# Shaping a minibinder against a decarboxylase domain

The binder covers a patch of helix, strand and loop on a pyridoxal-dependent decarboxylase domain protein from Rhabditida. All structures and effects on binding described here are computed, not measured in a laboratory.

Target sequence: MEGYRKQINMLMDHAAYFTQRIKETEGYEMVVDSPEFLNICFWYIPSKLRKLDPAEKKARLEKIAPKNKAKMKERGTTMVGYQPDKQRPNFFRMIISNQAITREDLDFLIKEIVDIGESL

Starting 71-residue binder: QSISLKEVFMILLEALMAGASEEEARERFEYLLENYPGAFKTVTDEENPRELVQDFLDLAISIARREAAAQ

In silico complex, binder last:
């Protein structure tokens, strides 16, 4: 019985790590500043978009997460999703559910989102 | 009174550990979402709750199966 508590605690530790790394990395913004449990939601704002007027930035940003996810899937990275929202630009949704994930995997994911996002 | 997303997840996991079906766990999750929306801070849209339900349900099933195998 205690085994599943350890599994959950490990996932929570990874979620906290991922959240901190996202907050530390330029271009990312949290959808919810203090994510709850294992549900981490964020935008990556490519540098090209950051100086656009708000309406154009919103229209462009809405397409970033879906396009980013599609390219990551082509590379074999399938652990991140995106979420449609009628009031906010589409954002990335990461649920820290893979029990085998490492901090190195999370760091790789963060970098991959940046690299792909900058190419869009 | 509020309930946290972790508490919702634990309710689902405990039900599965006690023998509830996937559909029963989903129905329970949707009930909690409807009655305790504060537990889902990032979710205000009907489309979002359904994807979130599936992801957490899959996680709870994975843990329940792993616990059964360790017996």
């Amino acid at each position: 019985m205690e085994g599943y508590r350890k599994q959950i605690n490990m996932l929570m530790d990874h979620a906290a790590y991922f959240t901190q790394r996202i907050k530390e990395t330029e271009g990312y913004e949290m959808v919810v500043d203090s994510p709850e449990f294992l549900n981490i939601c964020f935008w990556y704002i490519p540098s090209k978009l950051r100086k656009l007027d708000p309406a154009e930035k919103k229209a462009r940003l809405e397409k970033i997460a879906p396009k980013n996810k599609a390219k990551m899937k082509e590379r074999g990275t399938t652990m991140v999703g995106y979420q449609p929202d009628k009031q906010r630009p589409n954002f990335f949704r990461m649920i820290i559910s893979n029990q085998a994930i490492t901090r190195e995997d999370l760091d790789f994911l963060i970098k991959e989102i940046v690299d792909i996002g900058e190419s869009l | 009174q509020s309930i946290s997303l972790k508490e919702v997840f634990m309710i689902l996991l405990e039900a599965l550990m006690a023998g509830a079906s996937e559909e029963e766990a989903r129905e329970r999750f949707e009930y909690l979402l409807e009655n305790y929306p504060g537990a889902f801070k990032t979710v205000t849209d009907e489309e979002n709750p359904r994807e979130l339900v599936q992801d957490f349900l899959d996680l709870a099933i994975s843990i329940a199966r792993r616990e059964a195998a360790a017996q």

The patch includes the target's helical Y4, I8 and L11, its E36–N39 stretch, and its strand residues R93 and I95. Substitutions are always in the binder, and each step is compared with the current lead, initially the starting design.

## Helices 1 and 3

Binder D55, in helix 3, forms a salt bridge with target R93 and rests against I95. What is the likely effect of D55G?

Likely a loss in binding, and the model cannot place the binder reliably. Glycine removes the side chain and may also loosen the helix.

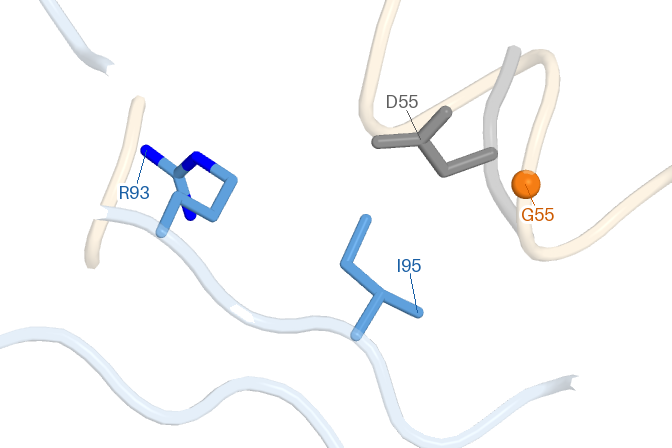
D55G beside target R93 and I95, with the old side chain gray, the new residue orange and target residues blue. Only one of the repeated predictions is pictured each time, with dashes for its possible hydrogen bonds; only those that persist from model to model count as bonds in the text.

Binder L13, in helix 1, lies against target Y4, while N48, in helix 3, grazes Q83 and P84. What word describes the predicted consequence of L13Y+N48L?

Decline, and a large one, with no dependable binding mode. Tyrosine may be too bulky beside target Y4, though either substitution could be responsible.

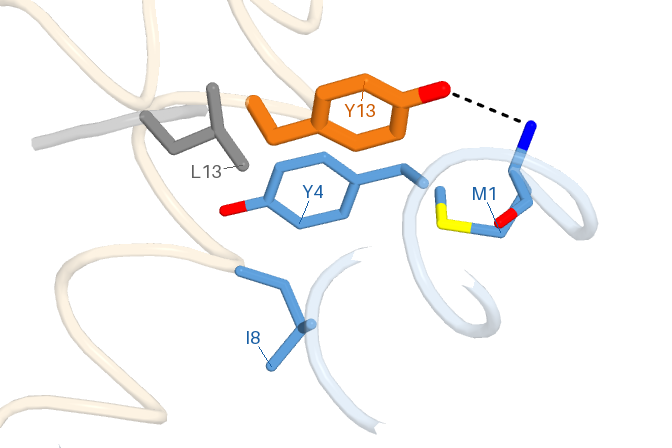
L13Y near target M1, Y4 and I8.

Binder L5, in helix 1, touches target E36 and F37, with a backbone hydrogen bond to E36. Loop residue K41 brushes E36, and F56, in helix 3, meets F37, L38, N39 and I95. Is predicted binding gained or reduced with L5T+K41E+F56A?

Reduced, and the placement becomes uncertain. Losing hydrophobic bulk is a plausible cause, as is bringing a negative charge near target E36.

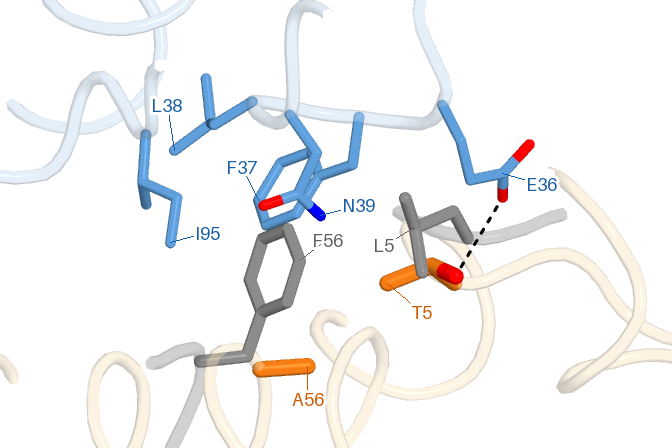
L5T and F56A with target E36, F37, L38, N39 and I95.

Binder M10, in helix 1, contacts target Y4 and I8, and D55 pairs with R93. How would M10K+D55G change the interaction?

It would likely weaken it, leaving no reliable arrangement. Lysine seems ill suited to nonpolar neighbors, but D55G already loses ground alone, so the effect of M10K is unknown.

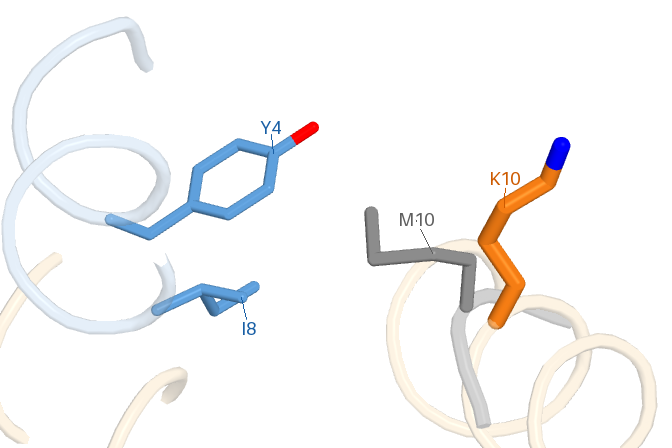
M10K beside target Y4 and I8.

Binder L13 meets target Y4, and F56 spans F37, L38, N39 and I95. Where does L13V+F56L land relative to the current lead?

On par in the prediction, so the lead stays. V13 still reaches target Y4, while L56 keeps only F37. New contacts may compensate: binder M10 meets target R5, I63 meets I8, and E14 hydrogen-bonds to Y4.

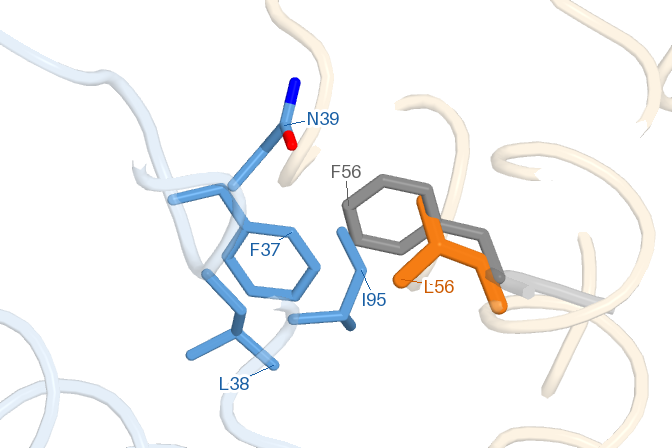
F56L with target F37, L38, N39 and I95.

What is the likely effect of F56M alone, replacing the ring that touches target F37, L38, N39 and I95?

Likely no real change, and the lead stays. M56 retains only target F37, while binder V43 gains contact with V32 and R66 leans against Q99. A sizeable hydrophobic side chain appears sufficient, even without a ring.

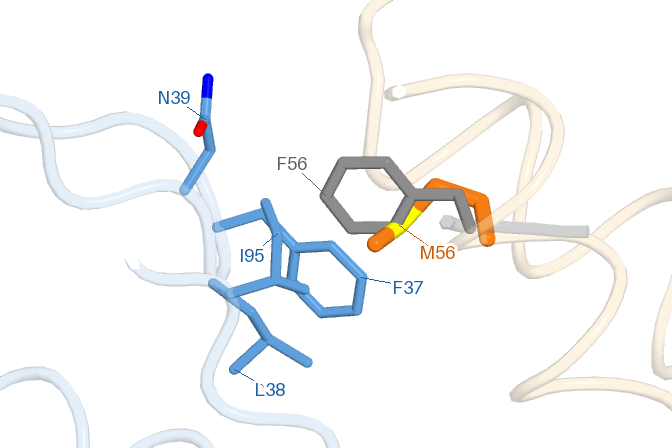
F56M amid target F37, L38, N39 and I95.

Binder F9, in helix 1, sits against target I8 and F37, and L13 against Y4. What is predicted for F9Y+L13V?

Decline, with no settled position on the target. L13V was tolerated alongside F56L, so suspicion falls on F9Y, whose hydroxyl may lack a partner in this nonpolar spot.

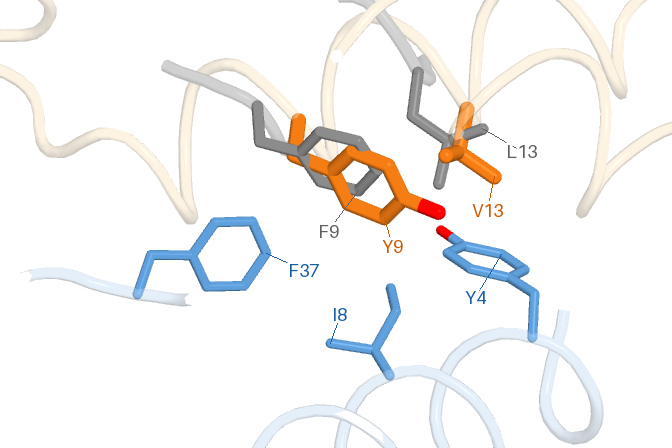
F9Y and L13V with target Y4, I8 and F37.

Binder L5 contacts target E36 and F37, while L59, in helix 3, touches L11 and S97. Is modelled binding gained or reduced with L5Q+L59W?

Reduced, and the complex is no longer convincingly modelled. Tryptophan may crowd its site, or glutamine may be too polar beside target F37.

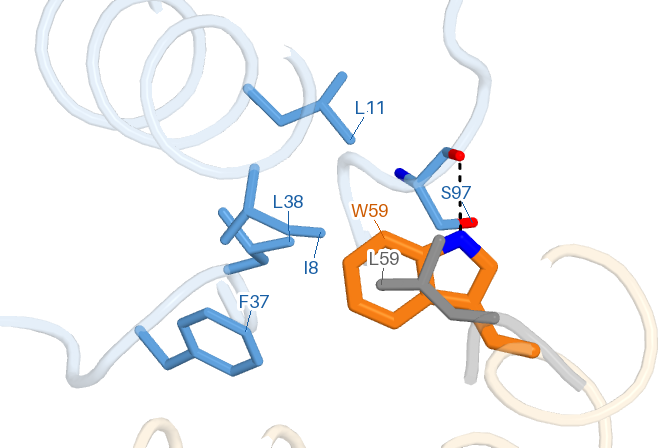
L59W among target I8, L11, F37, L38 and S97.

## Helix 3 and the neighboring loop

Binder N48 grazes target Q83 and P84, while A68, also in helix 3, makes no lasting contact. How would N48G+A68E change the interaction?

It is predicted to strengthen it, and this variant becomes the current lead. G48 only brushes target Q83, and E68 still has no steady partner. Binder K41 now rests on target E36 and makes backbone hydrogen bonds to E36 and R88. L5 loses its hydrogen bond to E36, and E51 and D55 lose their salt bridges with R93. Glycine may let the loop settle differently, but neither substitution is tested alone.

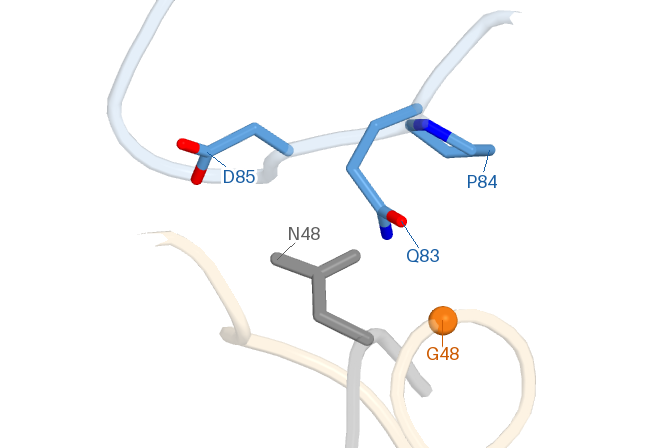
N48G near target Q83, P84 and D85.

Binder A39, in the loop, skims target E36. In helix 3, E51 skims Y82 and L59 contacts L11 and S97. Where does A39V+E51A+L59E land against the current lead?

Below it in predicted binding. V39 still skims target E36, A51 has no steady contact, and E59 keeps S97 but loses L11. Binder K41 also loses its bond to R88. A charge beside the hydrophobic target L11 may contribute.

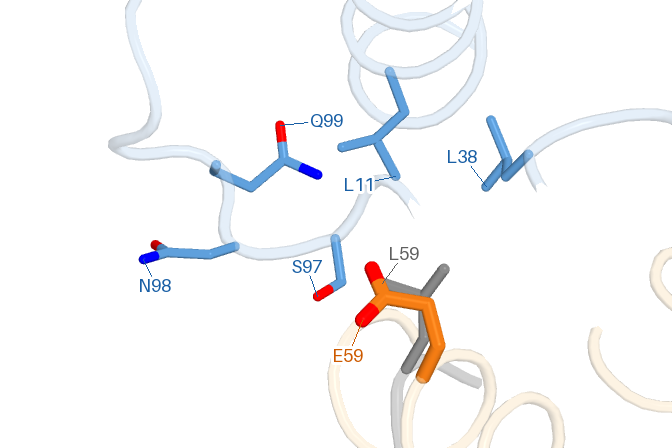
L59E with target L11, L38, S97, N98 and Q99.

Binder K41 bonds through its backbone to target E36 and R88, and L59 touches L11 and S97. What is the likely effect of K41H+L59S?

Likely a loss in binding. H41 merely brushes target E36, and binder T42 loses contact with V32, C41 and F91. S59 hydrogen-bonds to the backbone of target S97 but gives up L11. That bond apparently cannot offset the combined losses.

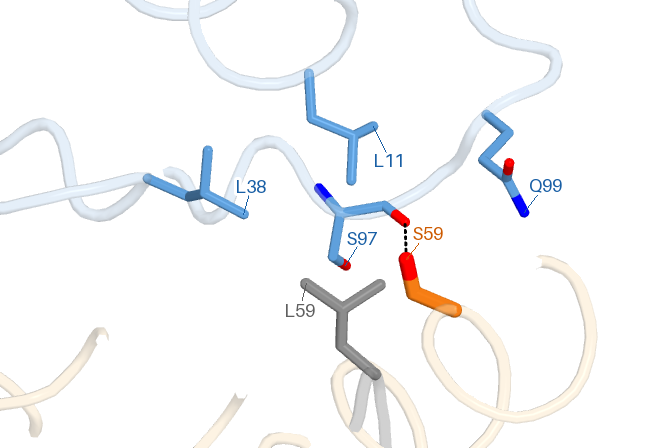
L59S with target L11, L38, S97 and Q99.

Binder L13 meets target Y4, L59 meets L11 and S97, and R66, in helix 3, hydrogen-bonds to Q7 and Q99. Which word sums up the prediction for L13F+L59Y+R66H?

Decline, a steep one, with no trustworthy placement. The aromatic rings may overfill spaces that suit leucine, and histidine may fall short of arginine's partners.

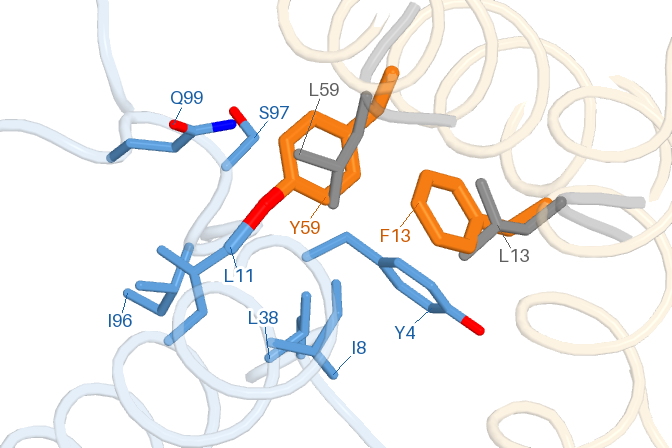
L59Y and L13F near target Y4, I8, L11, L38 and S97.

Binder K41 engages target E36 and R88, and F56 covers F37, L38, N39 and I95. Is expected binding gained or reduced with K41Y+F56K?

Reduced, and the binder's position becomes doubtful. Lysine probably suits this largely nonpolar site poorly, although K41Y could also disturb the loop.

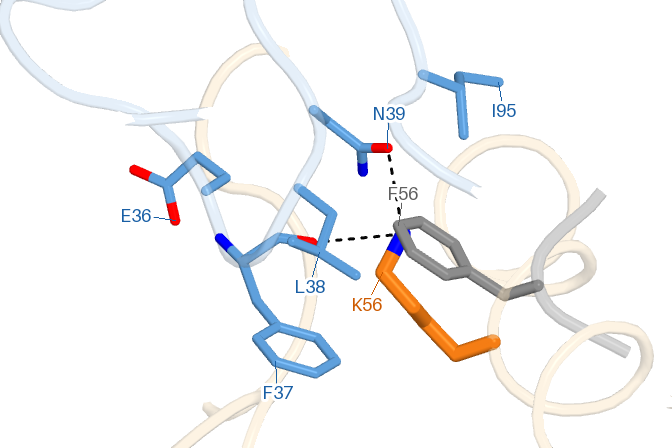
F56K with target E36, F37, L38, N39 and I95.

## The loop and the start of helix 3

Binder F40, in the loop, makes only glancing contact with target E36. How would F40V change the interaction?

It would greatly strengthen it, by the model's prediction, giving a new lead. V40 only skims target E36 and N39. Binder T42 gains a hydrogen bond to E36, while K41 stops resting on E36 and R66 loses its bond to Q99. The smaller side chain may help the loop seat itself, though these contacts hardly explain so large a gain.

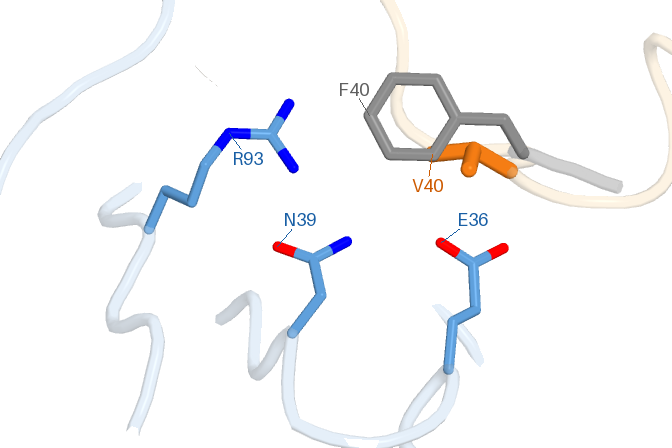
F40V near target E36, N39 and R93.

Binder D45, in the loop, grazes target D85. In helix 3, P49 has no steady contact and D55 rests on I95. Where does D45T+P49K+D55A land relative to the current lead?

Above it in predicted binding, and it is carried forward. T45 lightly touches target Q83 through K86, K49 has no steady partner, and A55 grazes I95. Binder T44 gains hydrogen bonds to target D85 and the K86 backbone, while T42 loses its bonds to R93. Removing a negative charge near D85 may help, though credit cannot be assigned. Alanine favors helices, which may explain why it is accepted where glycine was not.

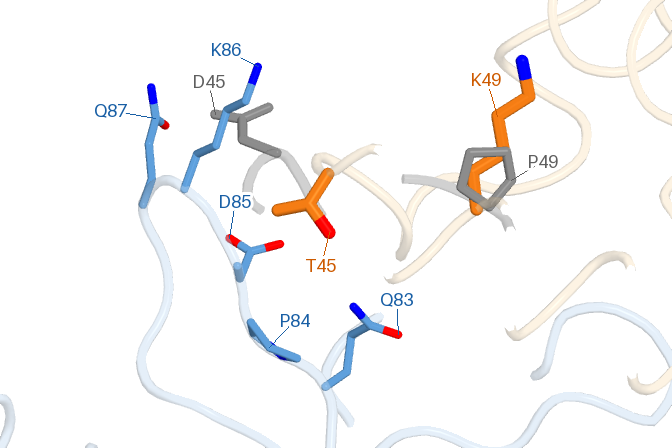
D45T and P49K near target Q83, P84, D85, K86 and Q87.

Binder K6, in helix 1, contacts target M12 and F37, and loop residue T44 hydrogen-bonds to D85 and K86. What is the likely effect of K6R+T44D?

Likely no real change, so neither substitution is kept. R6 retains target F37 and trades M12 for a hydrogen bond to N9. D44 keeps the K86 bonds but puts a like charge near D85. Target R93 regains binder T42 while losing G48 and E51, so gains and losses may cancel.

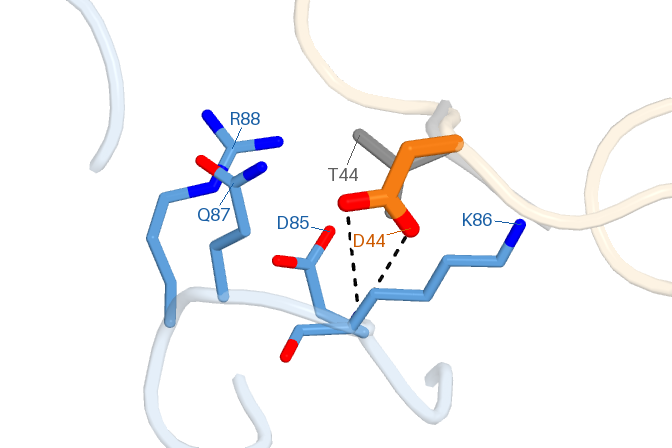
T44D beside target D85, K86, Q87 and R88.

Binder V43, in the loop, brushes target R88 and R93, and E51 by now has its salt bridge with R93 again. What is predicted for V43A+E51T?

Improvement, making this the current lead. A43 has no steady contact, T51 hydrogen-bonds to target R93, and binder A55 settles against I95. Shorter side chains may allow a closer fit, though their separate effects are unknown.

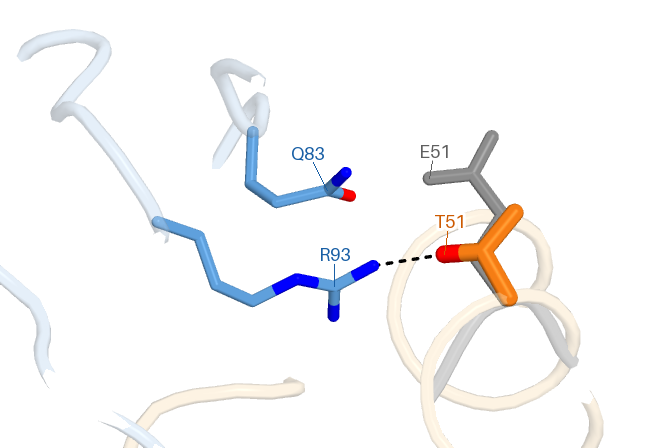
E51T with target Q83 and R93.

## What this target wants

The best design carries F40V+V43A+D45T+N48G+P49K+E51T+D55A+A68E. It is predicted to bind far better than the start, with a confidently modelled interface.

Final sequence: QSISLKEVFMILLEALMAGASEEEARERFEYLLENYPGAVKTATTEEGKRTLVQAFLDLAISIARREEAAQ

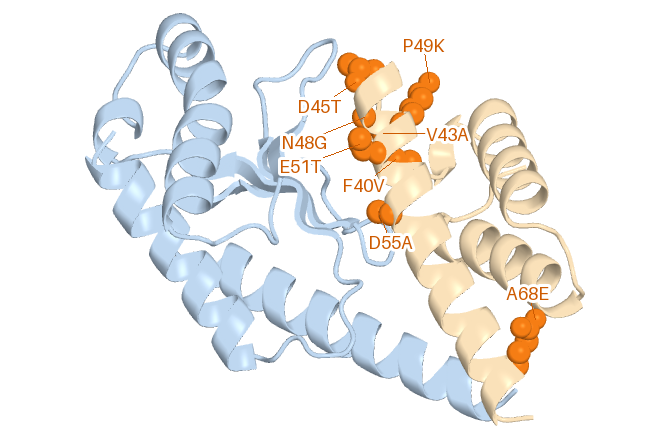
The final complex, with the target pale blue, the binder pale orange and side chains that differ from the start as orange spheres.

The predictions favor a hydrophobic core: binder L5, F9, M10, L13, F56, L59 and I63 against target Y4, I8, L11, F37, L38 and I95. Position 56 accepts phenylalanine, leucine or methionine, position 13 appears to tolerate valine, and position 59 fares best with leucine. At the rim, binder R66 hydrogen-bonds to target Q7, and E67 to the backbone of M1 and Y4.

Around the loop, the predictions favor compact residues and hydrogen bonds. Valine at binder position 40 is the clearest single gain. Binder K41 bonds through its backbone to target E36 and R88, T42 bonds to E36 and N39, and T44 to D85 and K86. Binder G48 and T51 hold target R93 without a salt bridge.

The predictions argue against glycine at binder position 55. Less certainly, since these substitutions come in combinations, they disfavor aromatic rings at 13 or 59, tyrosine at 9, alanine or lysine at 56, polar residues at 5 or 59, and replacing K41.